# Nanobody side chains at the surface of a viral thioredoxin

The target is thioredoxin from Diorhovirus, possibly one domain of the full protein: MTVALIRTKGCQGCNIMVDILMQVVKAYAGSSGISFLIFDKTDVPNVILQYLGIKDFPTLVITSFERIVFDEEVVNCTLPKCKGDYFTILEGTQRYVDVTAAIEKYR

The starting design is a nanobody, numbered straight along the chain shown: QVQLVESGGGLVQAGGSLRLSCAASGFTIDSRIMWWYRQAPGKEREWVAAIYAEDGKTWYADSVKGRFTISRDNAKNTVYLQMNSLKPEDTAVYYCNVNLFLGGGGPRQYWGQGTQVTVSA

Predicted complex (target, then binder):
């Protein structure tokens, strides 16, 4: 499972989401099989942002445990299962409890 | 070529201090989150600390908060972990980590070789 936050500079909601994600990292400390990633949008290839339909920031991307969002196989996959069944995209600032609920949905 | 090289580990008595360094090459740390993890023998790798190198904002695992300080020097492309009030349970191999998109496709995790920290009673 991968939980990735995509942020941008000059974004107050992004700073809030980084703090929330770090609280989630602390809560899931010692949990195997969960990777926590944080990227600035300039570090994410534009083809990936377009493929995932990401237009606003912050954005949290949560993958199923079988496929990692941003994996080259997922990005290059044209099958419907690659887009709909393997990741959740949460745009805007999220509450801590909503992030943990989304993670638990895919565990 | 991305490389992370940890240094500064060693043997220290309980209550002592060490400063670890993570020298990065092949990318600049400026806009990135840099991570410290550790792994004790027979245990899973655990998160220790993180820093956003651009503004210096930091986060810590509860087990090290108040004792460890993560910092960076963007001009030297280096991240540091100051470890104070060391305990035997801090004994582990300490790893520096970054996640990057390079060349295309999905992100890659990059890890250093690790540096051993041993805290004797």
């Amino acid at each position: 499972m991968t939980v990735a936050l995509i942020r941008t500079k000059g974004c107050q909601g992004c700073n809030i989401m980084v703090d929330i994600l770090m609280q989630v990292v602390k809560a899931y400390a010692g949990s195997s099989g969960i990777s926590f990633l944080i990227f600035d949008k300039t570090d994410v290839p534009n083809v990936i942002l377009q493929y995932l339909g990401i237009k606003d920031f912050p954005t949290l991307v949560i993958t199923s445990f079988e496929r990692i969002v941003f994996d080259e196989e997922v990005v290059n996959c044209t099958l419907p299962k690659c887009k709909g069944d393997y990741f959740t995209i949460l745009e805007g600032t999220q509450r801590y409890v909503d992030v943990t609920a989304a993670i638990e949905k895919y565990r | 070529q991305v490389q992370l090289v940890e240094s500064g580990g060693g043997l220290v008595q309980a209550g002592g201090s060490l400063r670890l360094s993570c020298a990065a090459s092949g990318f600049t740390i400026d806009s990135r989150i840099m991570w410290w993890y550790r792994q004790a023998p027979g245990k899973e790798r655990e998160w220790v600390a993180a820093i956003y190198a651009e503004d210096g904002k930091t986060w810590y695992a509860d087990s090290v908060k108040g004792r460890f300080t993560i910092s960076r020097d963007n001009a030297k492309n280096t991240v540091y972990l100051q470890m104070n009030s060391l305990k035997p349970e801090d004994t582990a191999v300490y790893y520096c980590n970054v996640n990057l998109f390079l060349g295309g496709g999905g992100p890659r995790q990059y890890w250093g070789q690790g540096t051993q920290v041993t805290v004797s009673a």

Every structure and every binding outcome described here comes from computer prediction; none of it is a laboratory measurement.

## Strand, helix and the Asp43 corner

Q: Trial 1. The starting design is our first working design. Its Asn99, in the third binding loop (CDR3), lies against the target's Leu37 and Phe39. Relative to that design, would Asn99 to Leu be expected to raise or lower binding?

A: Lower it, most likely, and by a large margin. The model no longer places the binder reliably, so there are no new contacts to read, and the working design stands. Leucine is about as large as asparagine and should suit greasy neighbors, so the old contacts don't explain the loss. Perhaps the polar group matters here.

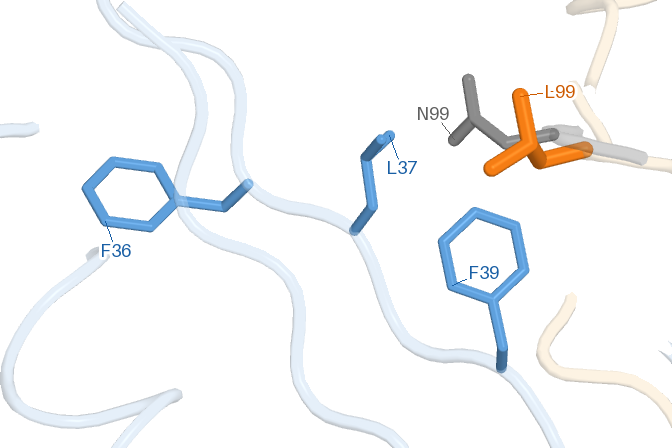
Close-up of Asn99 to Leu, with the old side chain gray, the new one orange, and the target's Phe36, Leu37 and Phe39 blue. In every panel, a dashed line is a polar contact in that particular model; the description keeps to bonds found in a majority of the models.

Q: Trial 2. Ser31, in the first binding loop (CDR1), only grazes the target's Asp40 and Asp43. Is binding preserved, improved or reduced following Ser31 to Trp?

A: Reduced, according to the prediction, so the replacement is dropped. Trp31 now leans on the target's Lys9, and the binder's Glu54 loses both its contact and its salt bridge with that lysine. A likely reason is that a bulky neutral ring makes a poorer partner for a positive charge than the glutamate it displaces.

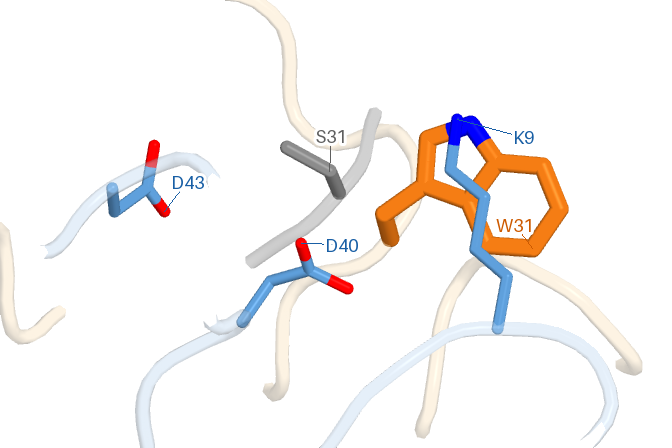
Close-up of Ser31 to Trp, with the target's Lys9, Asp40 and Asp43.

Q: Trial 3. Trp59, in the second binding loop (CDR2), covers Val18 and Met22 on a target helix and hydrogen-bonds to Asp19. Good or bad for binding: Trp59 to Leu?

A: Bad, and the predicted drop is large. No dependable placement survives, and Trp59 stays in the working design. Leucine is greasy too, but much smaller than tryptophan, so it probably covers too little of the helix.

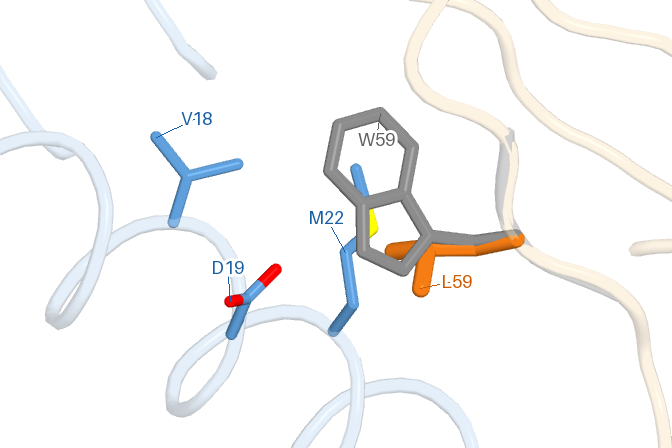
Close-up of Trp59 to Leu, the variant laid onto the earlier design's pose, with the target's Val18, Asp19 and Met22.

Q: Trial 4. Arg32, in CDR1, forms a salt bridge with the target's Asp43. Describe the expected binding consequence of Arg32 to Tyr.

A: Decline. The predicted loss is plain, though not among the large ones, and Arg32 is kept. Tyr32 still rests against Asp43, but the salt bridge is gone. The likely reason is charge: tyrosine is neutral and cannot balance the aspartate as arginine does.

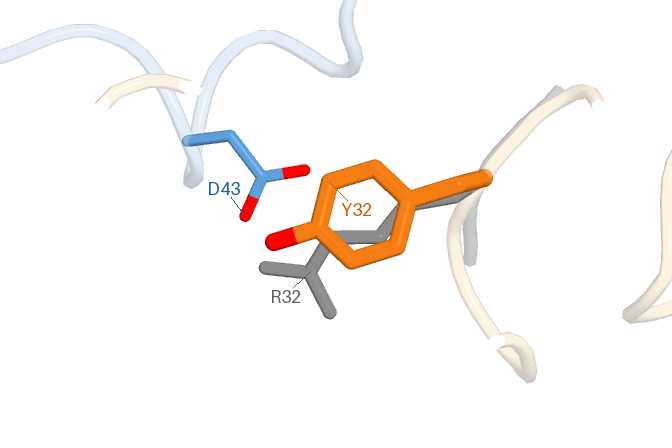
Close-up of Arg32 to Tyr, with the target's Asp43.

## The Phe101 patch and the neighboring loops

Q: Trial 5. Phe101, in CDR3, touches more of the target than any other binder residue we have met: Phe39, Asp43, Val44, Pro45, Ile48 and Phe70. Relative to the working design, would Phe101 to Ile be expected to raise or lower binding?

A: Lower it, most likely, and severely. The model finds no trustworthy arrangement for the variant, and the working design is unchanged. Isoleucine is just as averse to water, so greasiness alone does not seem to be enough. The smaller side chain, with no aromatic ring, probably fills the patch poorly.

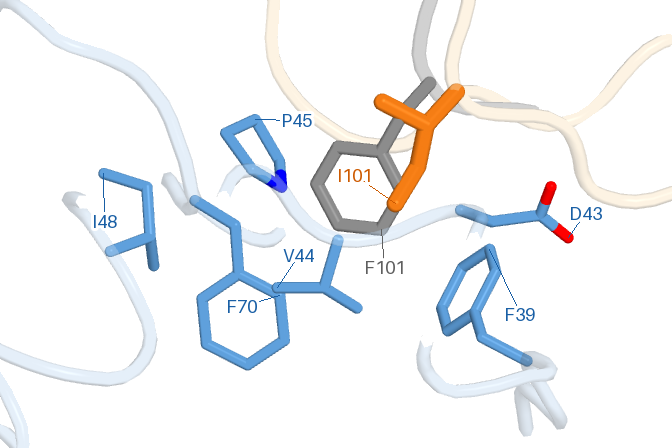
Close-up of Phe101 to Ile, with the target's Phe39, Asp43, Val44, Pro45, Ile48 and Phe70.

Q: Trial 6. Two replacements arrive together. Tyr52, in CDR2, lies against the target's Arg7 and hydrogen-bonds to it; Gly106, in CDR3, lightly brushes Phe70 and Asp71. Is binding preserved, improved or reduced following Tyr52 to His with Gly106 to Arg?

A: Reduced, in the prediction, and neither replacement is carried forward. Arg106 does gain a salt bridge with the target's Asp71, and the binder's Ile33 now reaches Met22. But His52 keeps only a faint touch on Arg7, and that weakened contact may outweigh the gains. Since the two changes came as a pair, the blame cannot be assigned to either.

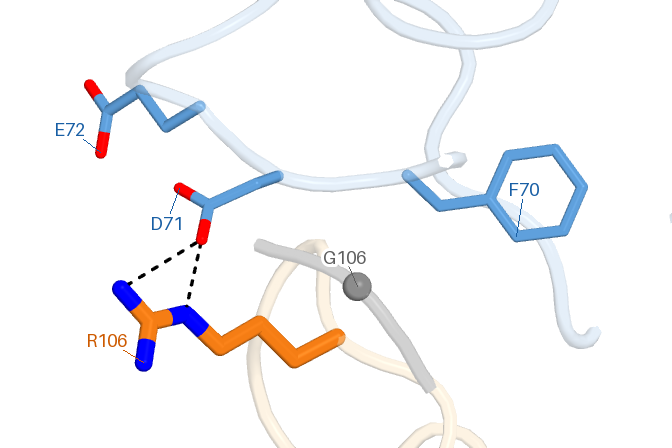
Close-up of Gly106 to Arg, with the target's Phe70, Asp71 and Glu72.

Q: Trial 7. Back to Phe101, with the same six target neighbors as before. Good or bad for binding: Phe101 to Leu?

A: Bad, and again the predicted fall is large. The binder has no credible placement, so Phe101 remains. Leucine and isoleucine differ in shape, yet they fare alike. The natural inference is that this patch needs the size of an aromatic ring, which neither has.

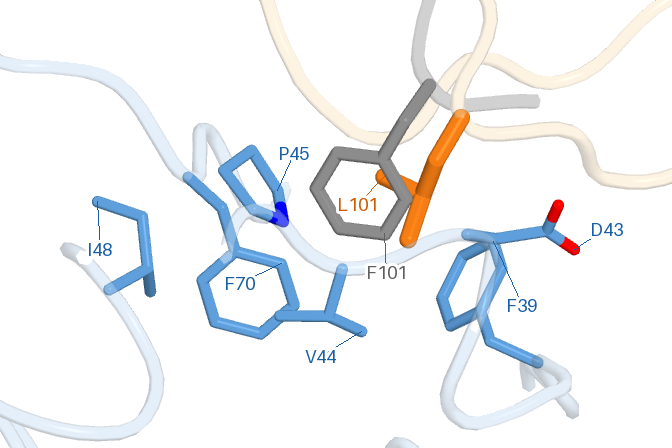
Close-up of Phe101 to Leu, with the target's Phe39, Asp43, Val44, Pro45, Ile48 and Phe70.

Q: Trial 8. Another pair. Tyr52 holds Arg7 by contact and a hydrogen bond, while Pro107, in CDR3, sits against the target's Phe39 and Phe70. Describe the expected binding consequence of Tyr52 to Phe with Pro107 to Asn.

A: Improvement. The predicted gain is plain, and both replacements enter the working design. Phe52 leaves Arg7 and now lies against Asp40. Asn107 touches Phe39 and Arg67, and hydrogen-bonds to the backbone of Ile68 through both its own backbone and its side chain. Gly105 gains a backbone hydrogen bond with Phe70, while Trp59 loses its bond to Asp19 and Phe101 its contact with Phe70. Asparagine's polar side chain may help at this edge, but the pair was not separated, so neither change can claim the credit.

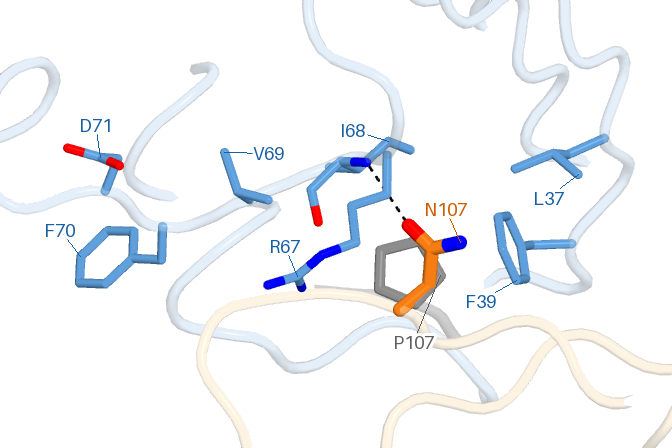
Close-up of Pro107 to Asn, with the target's Leu37, Phe39, Arg67, Ile68, Val69, Phe70 and Asp71.

## CDR3 along the target's Arg67 to Phe70 stretch

Q: Trial 9. In the new working design, Gly105 pairs backbone to backbone with the target's Phe70. Relative to that design, would Gly105 to His be expected to raise or lower binding?

A: Neither; binding would likely stay about where it is, and glycine is kept. The backbone hydrogen bond with Phe70 is still there. That probably explains the quiet result, since the bond does not depend on which side chain the residue carries.

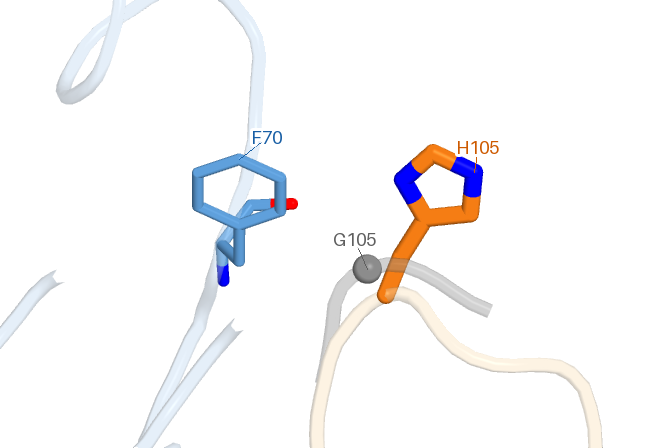
Close-up of Gly105 to His, with the target's Phe70.

Q: Trial 10. Gly106, next door, makes only slight contact with Ile48 and the target's stretch from Arg67 to Phe70. Is binding preserved, improved or reduced following Gly106 to Ser?

A: Preserved, as far as the prediction can tell, and the working design keeps its glycine. Ser106 settles against the target's Val69. Serine is small, so it likely fits without disturbing its surroundings, yet it adds too little to matter.

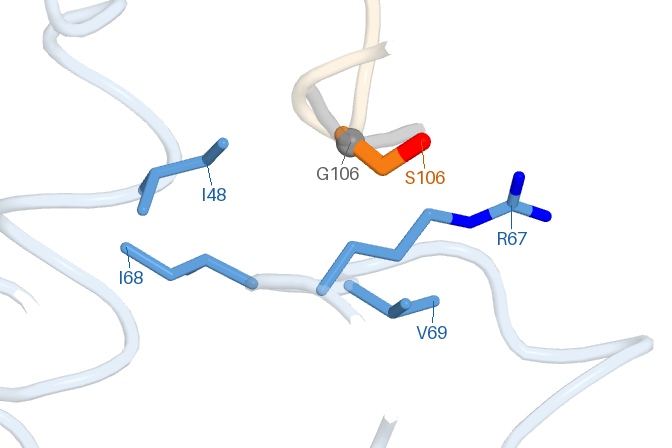
Close-up of Gly106 to Ser, with the target's Ile48, Arg67, Ile68 and Val69.

Q: Trial 11. Asn107, recently arrived, touches Phe39 and Arg67 and holds the backbone of Ile68 with hydrogen bonds. Good or bad for binding: Asn107 to Tyr?

A: Neither good nor bad, by the prediction, so asparagine stays. Tyr107 gives up the hydrogen bonds to Ile68 but lies against Leu37 as well as Phe39 and Arg67. Around it, Trp59 regains its hydrogen bond to Asp19 and Phe101 its contact with Phe70, while Gly105 loses its backbone bond to Phe70. Arg108 also moves away from the like-charged Arg67. The larger ring's contacts probably offset the lost hydrogen bonds.

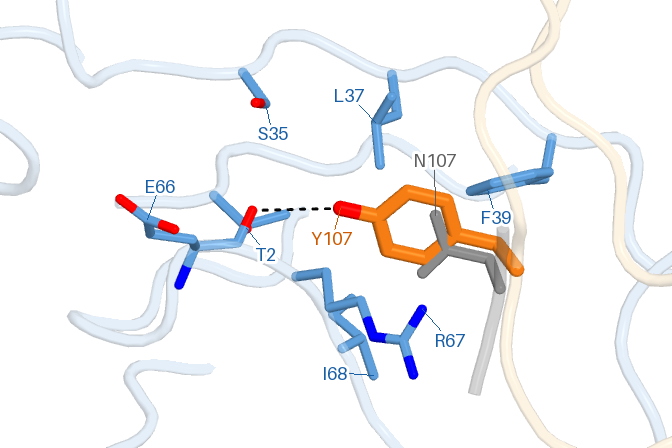
Close-up of Asn107 to Tyr, with the target's Thr2, Ser35, Leu37, Phe39, Glu66, Arg67 and Ile68.

## Asn15 and the Phe101 patch again

Q: Trial 12. Lys57, in CDR2, has only a passing contact with the target's Asn15. Describe the expected binding consequence of Lys57 to Tyr.

A: None. The prediction shows no real change, and lysine remains. Tyr57 does rest against Asn15 and hydrogen-bonds to it, so on contacts alone we might expect a gain. The contacts do not explain why none appears.

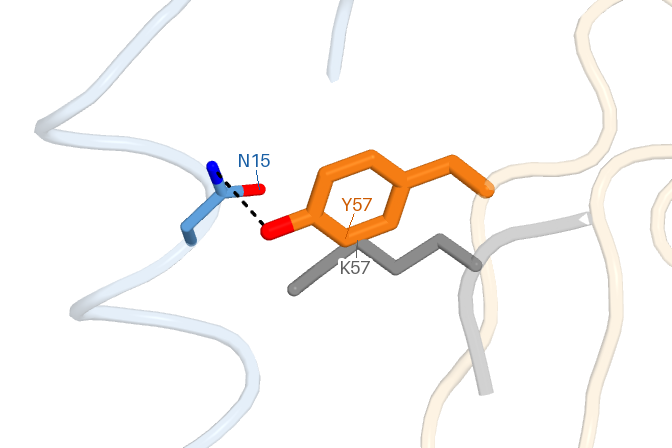
Close-up of Lys57 to Tyr, with the target's Asn15.

Q: Trial 13. In the current working design, Phe101 touches the target's Phe39, Val44, Pro45, Ile48 and Ile68. Relative to that design, would Phe101 to His be expected to raise or lower binding?

A: Lower it, most likely, and by a wide margin. The model loses its grip on where the binder sits, and Phe101 is retained. Histidine is aromatic, so having a ring is apparently not sufficient either. Its ring is smaller and more polar than phenylalanine's, a likely handicap among such greasy neighbors.

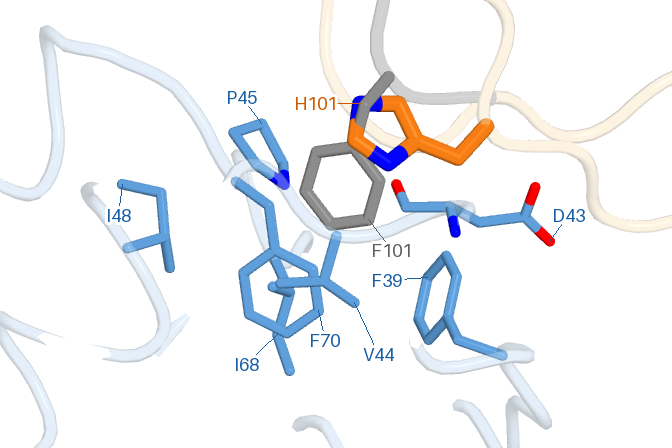
Close-up of Phe101 to His, with the target's Phe39, Asp43, Val44, Pro45, Ile48, Ile68 and Phe70.

Q: Trial 14. The same Phe101, with the same neighbors, is now changed alongside Ser31, which hydrogen-bonds to the target's Asp43 in this design. Is binding preserved, improved or reduced following Ser31 to Asn with Phe101 to His?

A: Reduced, and the predicted loss is large. Once more no reliable arrangement emerges, and neither replacement is adopted. His101 brought a loss of this kind on its own, so it is probably enough to account for this one. What Asn31 would do alone remains unknown.

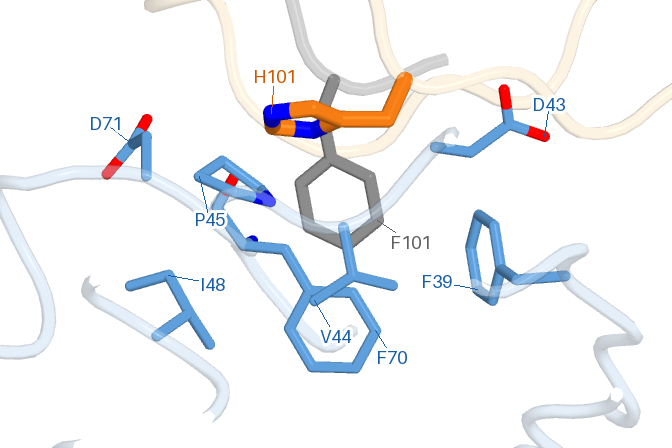
Close-up of Phe101 to His in the paired variant, with the target's Phe39, Asp43, Val44, Pro45, Ile48, Phe70 and Asp71.

## Around Arg7 and Ile38

Q: Trial 15. Phe52, carried forward from the earlier pair, lies against the target's Asp40. Good or bad for binding: Phe52 to Asp?

A: Good, says the prediction, by a plain margin, and Asp52 joins the working design. It forms a salt bridge with the target's Arg7, and Trp59 recovers its hydrogen bond to Asp19. The likely reason is opposite charge: aspartate can pair with the arginine, and phenylalanine cannot.

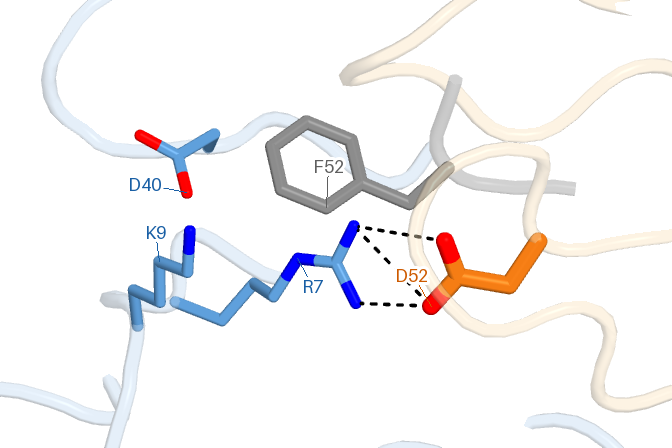
Close-up of Phe52 to Asp, with the target's Arg7, Lys9 and Asp40.

Q: Trial 16. Ile33, in CDR1, sits against the target's Ile38. Describe the expected binding consequence of Ile33 to Tyr.

A: Improvement. The predicted gain is again plain, and Tyr33 is carried forward. It keeps the contact with Ile38 while also touching Arg7 and hydrogen-bonding to it. The framework residue Glu44 gains hydrogen bonds to Ser32, through that residue's side chain and backbone. In exchange, Asp52 loses its salt bridge with Arg7, and Glu54 loses its own with Lys9. The larger aromatic side chain probably offers more contact than isoleucine, enough to outweigh those losses.

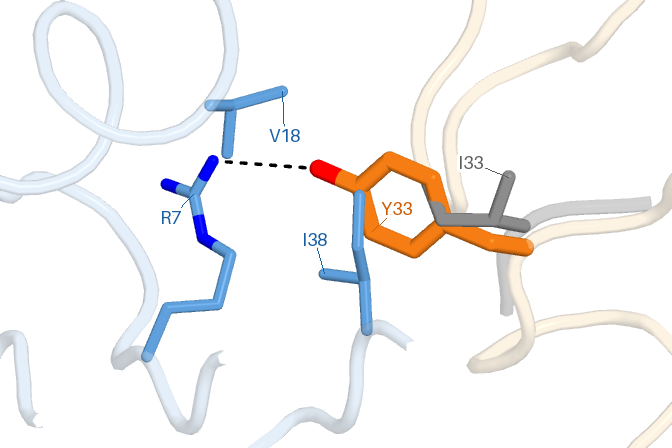
Close-up of Ile33 to Tyr, with the target's Arg7, Val18 and Ile38.

Q: Trial 17. Tyr33 now contacts Arg7 and Ile38 and hydrogen-bonds to Arg7, while Gly104, in CDR3, just reaches Pro45. Relative to the working design, would Tyr33 to Phe with Gly104 to Tyr be expected to raise or lower binding?

A: Neither; the prediction leaves binding about level, and both original residues stay. Phe33 gives up Arg7 and lies against Val18 and Ile38, while Tyr104 reaches Val47. The salt bridges from Asp52 to Arg7 and from Glu54 to Lys9 return, and Arg32 rests against Asp43, though Trp35 loses its contact with Ile38. These gains may offset the lost hydrogen bond, but the pair hides what each replacement does alone.

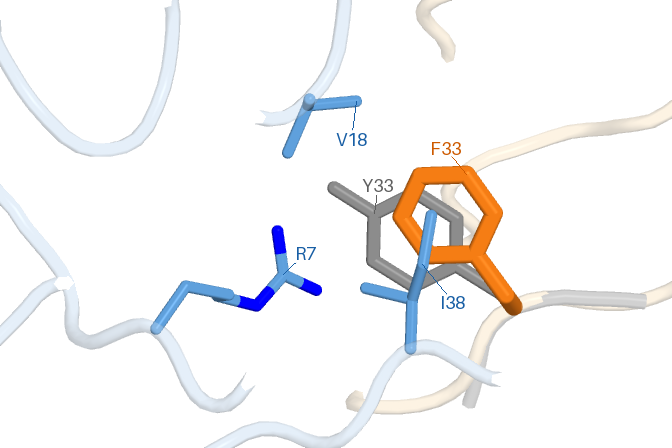
Close-up of Tyr33 to Phe, with the target's Arg7, Val18 and Ile38.

## The charged positions facing Asp43 and Arg67

Q: Trial 18. Arg32 still forms its salt bridge with the target's Asp43. Is binding preserved, improved or reduced following Arg32 to Lys?

A: Preserved, in the prediction, and arginine stays in place. Lys32 keeps the salt bridge and rests against Asp43, though Phe101 loses its contact with Ile48. Lysine carries the same positive charge, which is probably why it can stand in where neutral tyrosine could not.

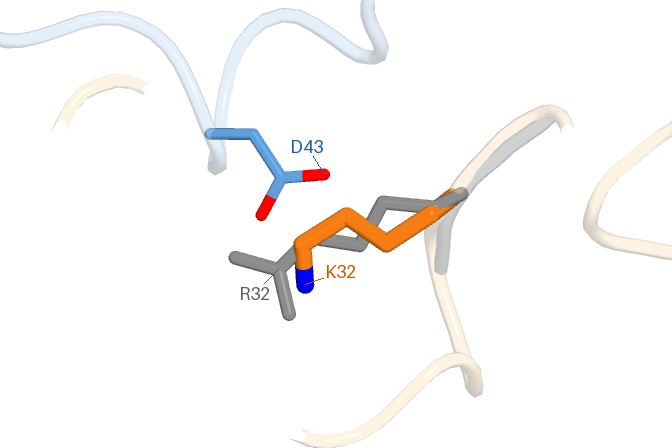
Close-up of Arg32 to Lys, with the target's Asp43.

Q: Trial 19. Arg108, in CDR3, sits near the target's Arg67, positive beside positive. Good or bad for binding: Arg108 to Val?

A: Neither good nor bad, on the predicted outcome, so Arg108 is kept. Val108 makes only slight contact with Arg67, and Phe101 picks up Ile68. Removing a like charge might have been expected to help; that it doesn't suggests the repulsion costs little here.

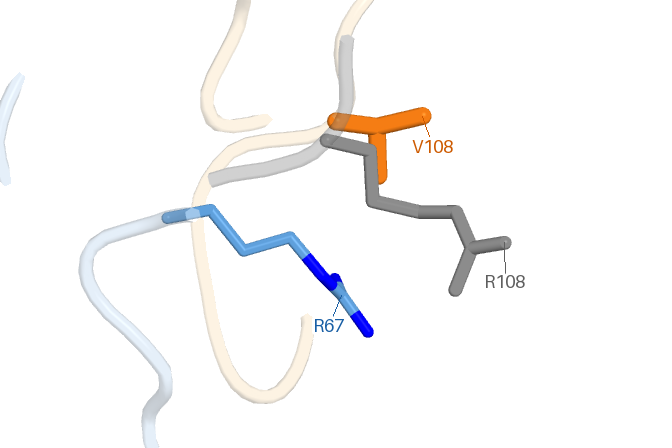
Close-up of Arg108 to Val, with the target's Arg67.

## The design that remains

The best design is the one reached with Tyr33, still in place after the last trial. It differs from the start by Ile33 to Tyr, Tyr52 to Asp and Pro107 to Asn, and its predicted binding is far better than the start's: QVQLVESGGGLVQAGGSLRLSCAASGFTIDSRYMWWYRQAPGKEREWVAAIDAEDGKTWYADSVKGRFTISRDNAKNTVYLQMNSLKPEDTAVYYCNVNLFLGGGGNRQYWGQGTQVTVSA

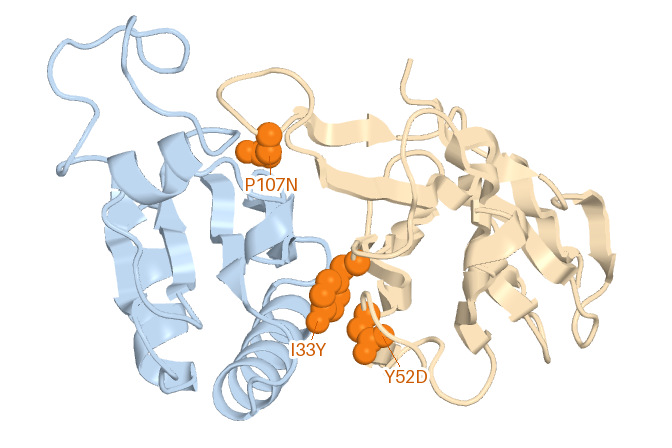
The whole final complex, target pale blue and binder pale orange, with the side chains that differ from the start as orange spheres.

## What this target wants from a binder

The predictions favor a large, greasy aromatic side chain at binder position 101, set against the target's Phe39, Val44, Pro45 and Ile48. Phenylalanine serves; isoleucine, leucine and histidine all bring large predicted losses. Position 59 likewise favors tryptophan over leucine against Val18 and Met22. Asn99 is best left alone, though only leucine was tried there and the reason for its failure is unclear.

Charge matters at position 32, where arginine and lysine do equally well facing Asp43 and tyrosine does worse. Position 52, near Arg7, favors aspartate over phenylalanine, but its salt bridge is absent from the final model, so that pairing may not be the whole story. Position 33 favors tyrosine over isoleucine; phenylalanine held level only alongside a second change. Asparagine at 107 arrived as half of a pair, and tyrosine matches it, so its hydrogen bonds to Ile68 may not be essential.

The replacements tried singly at 57, 105, 106 and 108 changed little, which makes these positions look tolerant. What the predictions warn against is shrinking the aromatic residues at 101 or 59, removing the positive charge at 32, or placing a bulky tryptophan at 31, where it disturbs the neighboring contact with Lys9.